Fitting a nanobody to a YbjN domain-containing protein

The surface this nanobody covers, on a YbjN domain-containing protein from Actinomycetes, is mostly the flank of a helix, together with the end of a second helix and the loop that follows it. The structures and the changes in binding described here are computed, and none has been measured.

Target sequence: MGAVPHLLHVPREEEQQVFSVRTFYDRPHGIDEKPRLLEAIDDWNRRTLWPKVYSHTNDDGTVRLIGEAQMLIGTGVSLEHFVSSTVSWVRASIEFDRWLVEQLGLEADIDSDGDDKPGDDEA

Starting nanobody, numbered sequentially like the target: QVQLVESGGGSVQPGESLRLSCQASGRSFSLYDMAWYRQAPGKQRELVARIYVPGNILYGDSAWGRFTISRDNTRNTVYLQMTSLNVEDTAVYYCNGIGLKDLLSLSSEEYWGRGTQVTVSS

Structure prediction before any mutation:
């Protein structure tokens, strides 16, 4: 019996009324970066409601971030609100990645291709 | 076509407050994520605050704790209330809006205002 908290399996009736989107960020991090990552995502999470960002550590020691946003839909929502909100979630998820790059000092690597928003849209 | 017009900029002393307004023309303002950005001389444009369609807010590091973004969908207006201003807040402040062009294509459109100058000096 460990002191480890259990994730309780709650009956899923409430989840039928919740729409969720998860973003899996592709950038791998080494396990040695994890404390710094946790500090950064804690700072992010305290400032805004979504995406909620958390880490996952694979058995090989790589760490990746996951963002999540949820909407209660059991009372019904308009199509315009649903689509616009979902698009806002995507924008916020992209903003998190840009913010993280800046916070961790990864701006020096941005020369590779990331200095333009869909840069091929440049007129 | 949407036009964004900023107002409320000006000169103030350190420690004072200032309220910026951005008036949007066009339909569907309530379906746009709205934001304030700023650009000081010699610096890159940076996010100050964004208010999303579902009402969530993101503040940039420089604004956290001091600035408040809000919107009034009946007046098609977004506001930036700035308090405890300091010299580093001197910049041109730009209004930004991003929304869906239509639901079928999911394509987005983005608009920028021309900016309003904020100067903080003693």
């Amino acid at each position: 019996m460990g002191a480890v908290p259990h994730l309780l399996h709650v009956p899923r009736e409430e989840e039928q009324q919740v729409f969720s989107v998860r973003t899996f960020y592709d950038r791998p991090h080494g396990i040695d970066e994890k404390p710094r990552l946790l500090e950064a995502i804690d700072d992010w999470n305290r400032r805004t409601l979504w995406p909620k960002v958390y880490s996952h550590t694979n058995d090989d020691g790589t760490v990746r971030l996951i963002g999540e946003a949820q909407m209660l839909i059991g009372t019904g929502v308009s199509l315009e609100h649903f689509v616009s909100s979902t698009v806002s979630w995507v924008r916020a998820s992209i903003e998190f990645d840009r913010w993280l790059v800046e916070q961790l000092g990864l701006e020096a690597d941005i020369d590779s291709d990331g200095d333009d928003k869909p840069g091929d849209d440049e007129a | 076509q949407v036009q964004l017009v900023e107002s409320g900029g000006g000169s103030v002393q350190p420690g004072e407050s200032l309220r910026l307004s951005c008036q949007a023309s066009g339909r569907s303002f309530s379906l746009y994520d709205m934001a304030w950005y700023r650009q000081a001389p010699g610096k890159q444009r940076e996010l100050v605050a964004r208010i999303y369609v579902p009402g969530n807010i993101l503040y940039g590091d420089s604004a956290w704790g001091r600035f408040t973004i809000s919107r009034d969908n009946t007046r098609n207006t977004v506001y930036l209330q700035m308090t405890s201003l300091n010299v580093e807040d001197t910049a041109v402040y730009y209004c930004n809006g991003i929304g869906l062009k239509d639901l079928l294509s999911l394509s987005s459109e983005e608009y920028w205002g021309r900016g309003t100058q904020v100067t903080v000096s003693s």

At the outset, the binder's CDR1 and CDR3 lie against the target helix running from Leu79 past Arg91, while CDR2 also reaches the loop at Thr48, Leu49 and Trp50. Each step is compared with the reference, the best design so far.

Against the starting design, V53I with P54G is predicted to raise affinity greatly. In CDR2, Val53 only grazes the target's Ser84 and Ser88, whereas the longer Ile53 rests on both. Gly54 gives up proline's packing against Trp50, Ser85 and Ser88, and CDR2's hydrogen bonds to Thr48 disappear, but the binder's Leu31 and Leu100 now reach Ser84 and its Arg50 pairs with Glu95. A more flexible loop may let the binder settle differently, though neither swap can claim the gain alone. This becomes the reference.

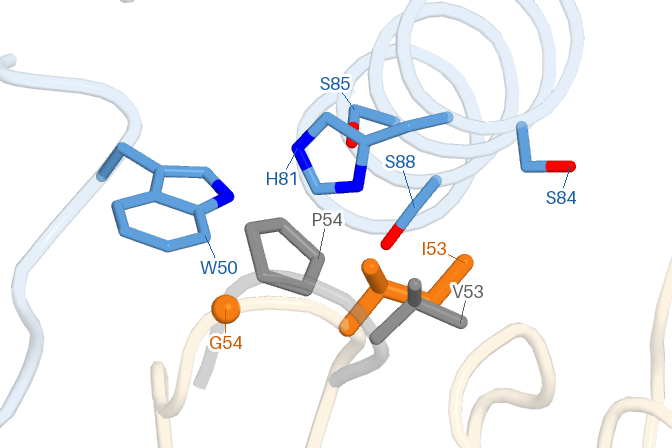
V53I and P54G near the target's Trp50, Ser84 and Ser88, with old side chains gray, new ones orange and target residues blue. Dashes in these pictures mark polar contacts in a single prediction; the discussion ignores those that don't recur across predictions.

From what the model says, L58S with G99S likely diminishes binding severely. No reliable pose emerges, and both are dropped. Leu58 in CDR2 lies against the target's Trp44 and Glu95, while Gly99 in CDR3 just brushes Arg91. A small polar serine may leave the tryptophan uncovered, or CDR3 may need its glycine.

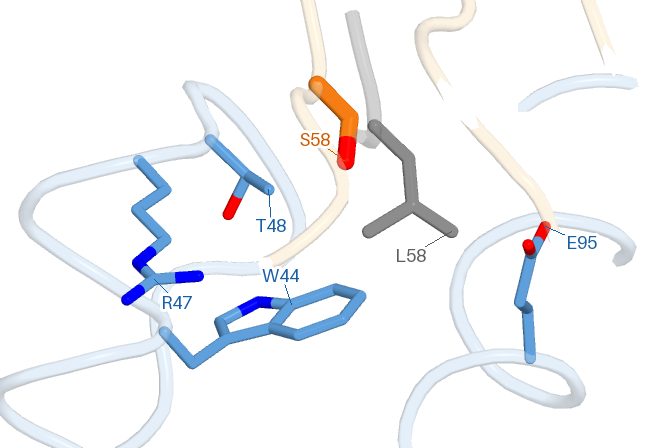
L58S beside the target's Trp44 and Glu95.

Introducing N56V and N96V is expected to lower affinity sharply, so the reference stays. Asn56 in CDR2 packs against the target's Leu49 and Trp50 and hydrogen-bonds to their backbone, which a valine side chain cannot do. The variant cannot be placed with confidence, and Asn96, despite having no steady target contact, could matter to the shape of CDR3.

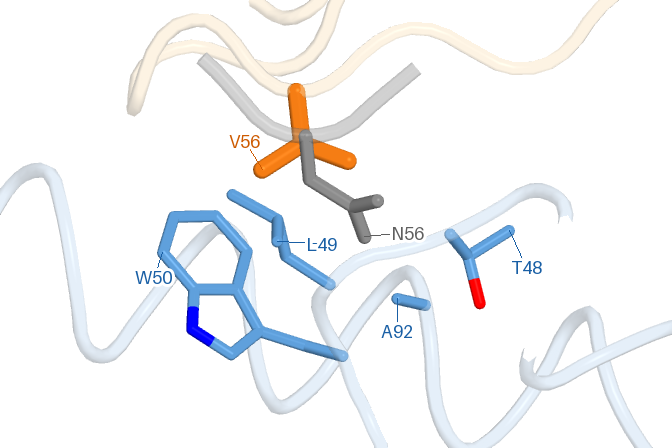
N56V beside the target's Leu49 and Trp50.

Relative to the reference, G54L with E110H brings a large predicted drop in affinity and is discarded. Gly54 only skims the target's Trp50, and Glu110 in CDR3 has no lasting contact. Leucine might crowd the CDR2 turn, but without a trustworthy pose that is a guess.

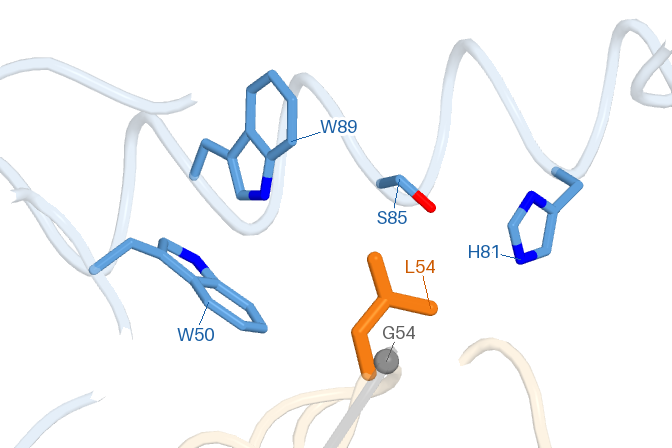
G54L near the target's Trp50 and Ser85.

The model suggests that I53A with S108V weakens binding greatly, and neither is kept. Alanine is probably too short to replace Ile53 against the target's Ser84 and Ser88, and valine lacks the hydroxyl that Ser108 in CDR3 offers Arg91. The binder's position becomes uncertain, and either loss could be responsible.

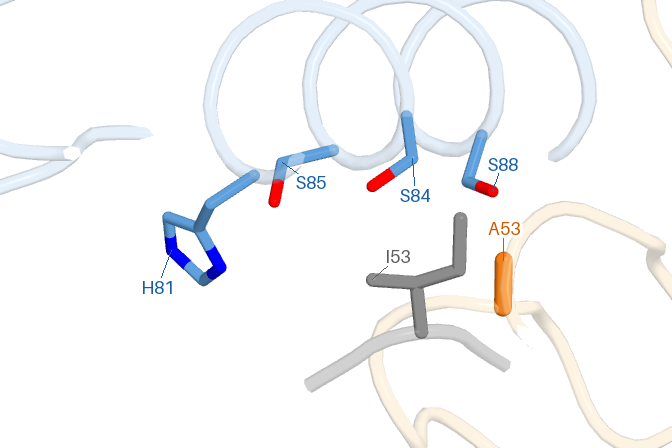
I53A beside the target's Ser84 and Ser88.

Putting G54A and L100I into the binder cuts its predicted affinity heavily, and the reference holds. Leu100 in CDR3 spans the target's Val83, Ser84 and Val87, but isoleucine, which branches nearer the backbone, keeps only Val87. Ala54 grazes Leu49 instead of Trp50. A new salt bridge from the binder's Arg27 to Glu80 apparently does not compensate.

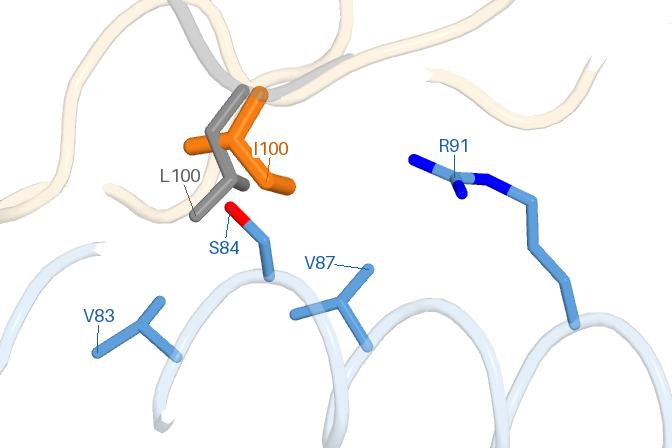
L100I beside the target's Val83, Ser84 and Val87.

With the reference as baseline, L100Q with S108E lowers computed affinity steeply and is set aside. Gln100 also keeps only the target's Val87, while Glu108 turns the hydrogen bond with Arg91 into a salt bridge. The charge pairing looks attractive, but may not repay the loss of leucine's hydrophobic cover.

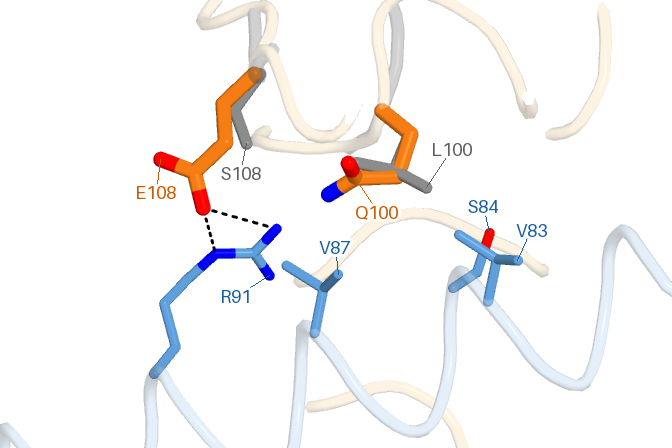
L100Q and S108E near the target's Val83, Val87 and Arg91.

According to the model, D33T with N56I likely impairs binding badly, and both are left behind. Asp33 in CDR1 hydrogen-bonds to the target's Ser88 and forms a salt bridge with Arg91. Threonine removes that charge, and isoleucine cannot make Asn56's hydrogen bonds to the target loop. No dependable pose remains to apportion the damage.

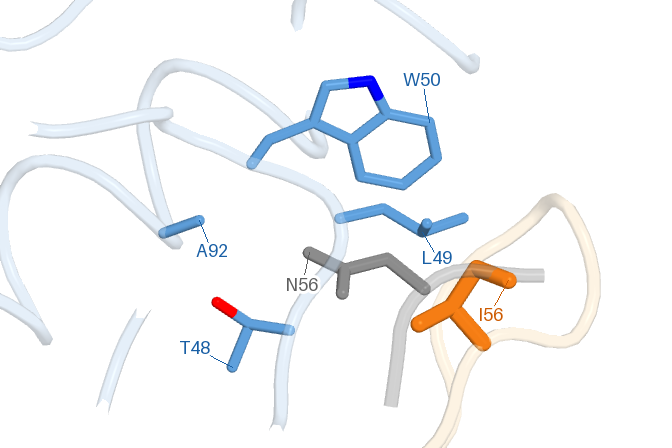
N56I beside the target's Leu49 and Trp50.

Introducing Y52R and L100N lowers predicted affinity, plainly though less drastically, so the reference stands. In CDR2, Arg52 keeps tyrosine's packing on the target's Arg91 and Ala92 and gains a salt bridge to Glu95, but puts positive charge beside Arg91. Asn100 hydrogen-bonds to Arg91 yet loses Val83 and Ser84, and Ile53 shifts from Ser88 toward His81 and Ser85. Repulsion and lost packing plausibly outweigh the new bonds.

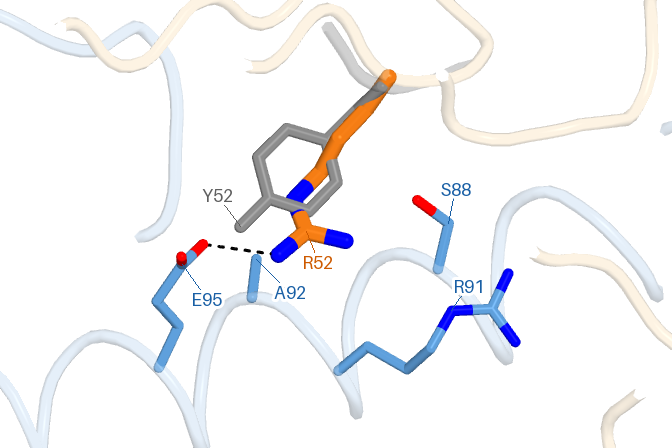
Y52R among the target's Arg91, Ala92 and Glu95.

Compared with the reference, L58I with S108Q raises predicted affinity. Ile58 still lies against the target's Trp44 and Glu95, and Gln108 still hydrogen-bonds to Arg91. The binder's Asp33 gains packing on Arg91, while its Arg50 loses the bridge to Glu95. Such similar contacts do not really explain the gain. Both swaps enter the new reference.

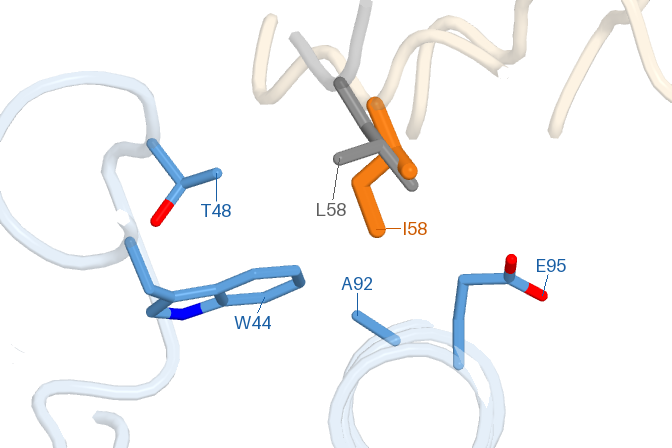
L58I beside the target's Trp44 and Glu95.

In the model, reverting with I53V and Q108S diminishes binding greatly, so neither is retained. Ser108 keeps the hydrogen bond to the target's Arg91, but Val53 makes only glancing contacts where isoleucine sat firmly on Ser84 and Ser88. Serine at 108 was tolerated in the previous reference, which points toward position 53 without isolating it.

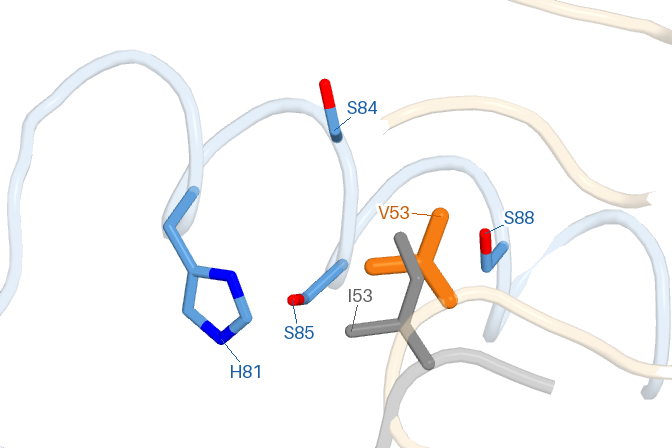
I53V beside the target's Ser84 and Ser88.

Introducing N56W alone is expected to reduce affinity sharply, and it is dropped. Tryptophan still packs against the target's Leu49 and Trp50, but the backbone hydrogen bonds vanish and the binder adopts a different pose. As with valine and isoleucine, hydrophobic bulk seems a poor substitute for the small amide.

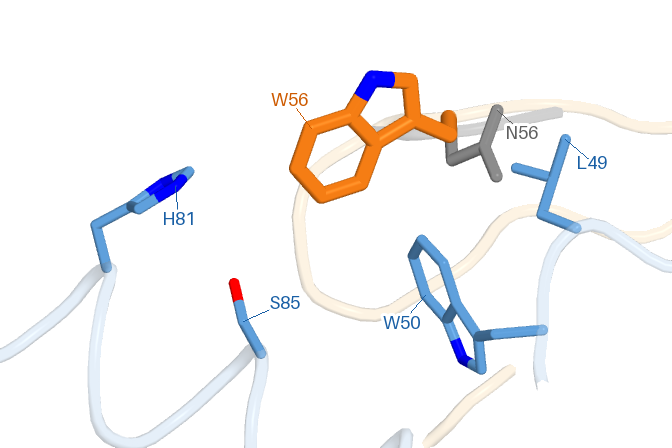
N56W near the target's Leu49 and Trp50, with the old binder laid onto the new pose.

Against the reference, L31T with L103I leaves predicted affinity about level, and the pair is not adopted. In CDR1, Thr31 only brushes the target's Glu80 and Ser84, where leucine packed. In CDR3, Ile103 preserves leucine's contacts with Leu79, Glu80 and Val83. Both positions appear fairly tolerant.

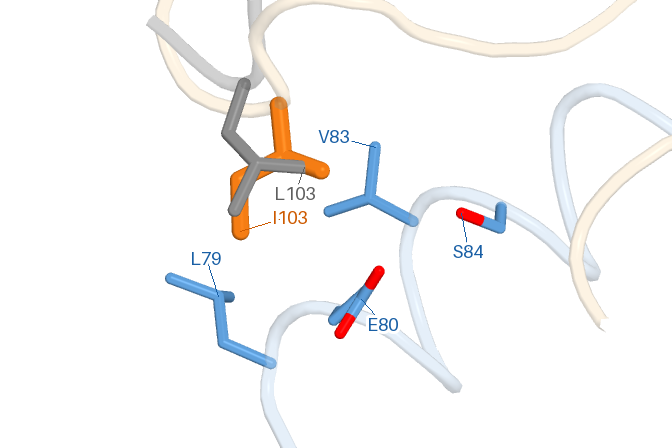
L103I beside the target's Leu79, Glu80 and Val83.

From what the model says, L31F likely enhances binding. Phenylalanine keeps the target's Glu80 and Ser84 and adds His81, so the broad ring probably helps by covering more of the helix. Asp33 loses its packing on Arg91 but keeps the salt bridge. This becomes the reference.

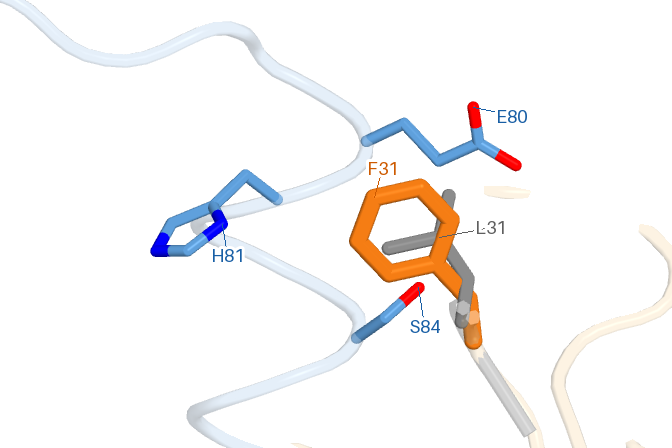
L31F beside the target's Glu80, His81 and Ser84.

Putting D33S into the binder lowers its computed affinity greatly, and aspartate stays. No convincing pose survives this single swap. Serine is shorter and uncharged, like threonine unable to form the salt bridge to the target's Arg91, which suggests that this pairing and the bond to Ser88 anchor the binder.

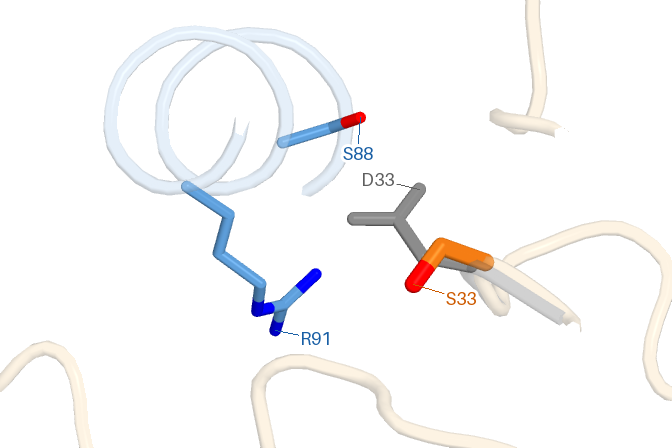
D33S near the target's Ser88 and Arg91, with the variant laid onto the earlier design's pose.

With the reference as baseline, L106V keeps predicted affinity roughly unchanged and is not taken up. This CDR3 residue trades a faint touch on the target's Val83 for one on Val87, and Leu100 regains Ser84. Position 106 seems peripheral.

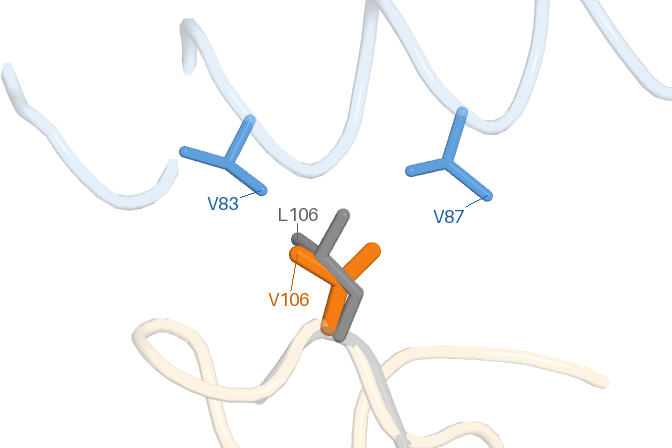
L106V near the target's Val83 and Val87.

The best design therefore carries L31F, V53I, P54G, L58I and S108Q. It has a confidently modelled interface and is predicted to bind far better than the start.

Final nanobody: QVQLVESGGGSVQPGESLRLSCQASGRSFSFYDMAWYRQAPGKQRELVARIYIGGNIIYGDSAWGRFTISRDNTRNTVYLQMTSLNVEDTAVYYCNGIGLKDLLSLSQEEYWGRGTQVTVSS

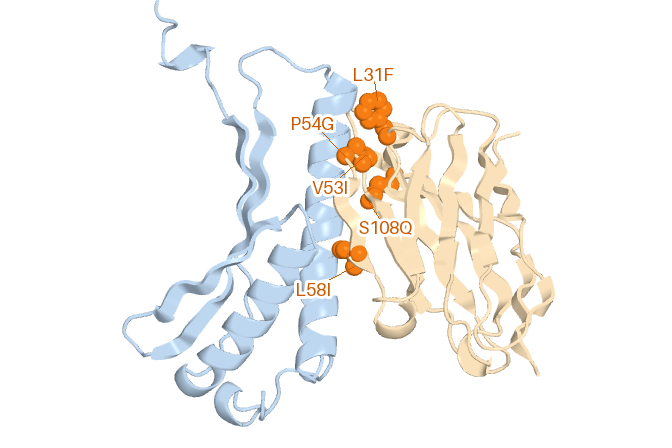
The final complex, with the target pale blue, the binder pale orange and side chains that differ from the start as orange spheres.

For this target, the predictions favor precise polar anchors within a layer of hydrophobic packing. The clearest anchors are the binder's Asp33, facing Ser88 and Arg91, and Asn56, bonding to the backbone of Leu49 and Trp50. Along the helix, they favor an aromatic ring at 31 over Glu80, His81 and Ser84. With less certainty, since these swaps came in pairs, they favor isoleucine at 53 beside glycine at 54, leucine at 100 over Val83 and Val87, an aliphatic residue at 58 against Trp44, and tyrosine at 52 and glutamine at 108 around Arg91. Positions 103 and 106 accept conservative changes. The predictions argue against removing the charge at 33, making 56 hydrophobic, shrinking 53, enlarging 54, putting positive charge beside Arg91, or giving up leucine's packing for an extra polar bond.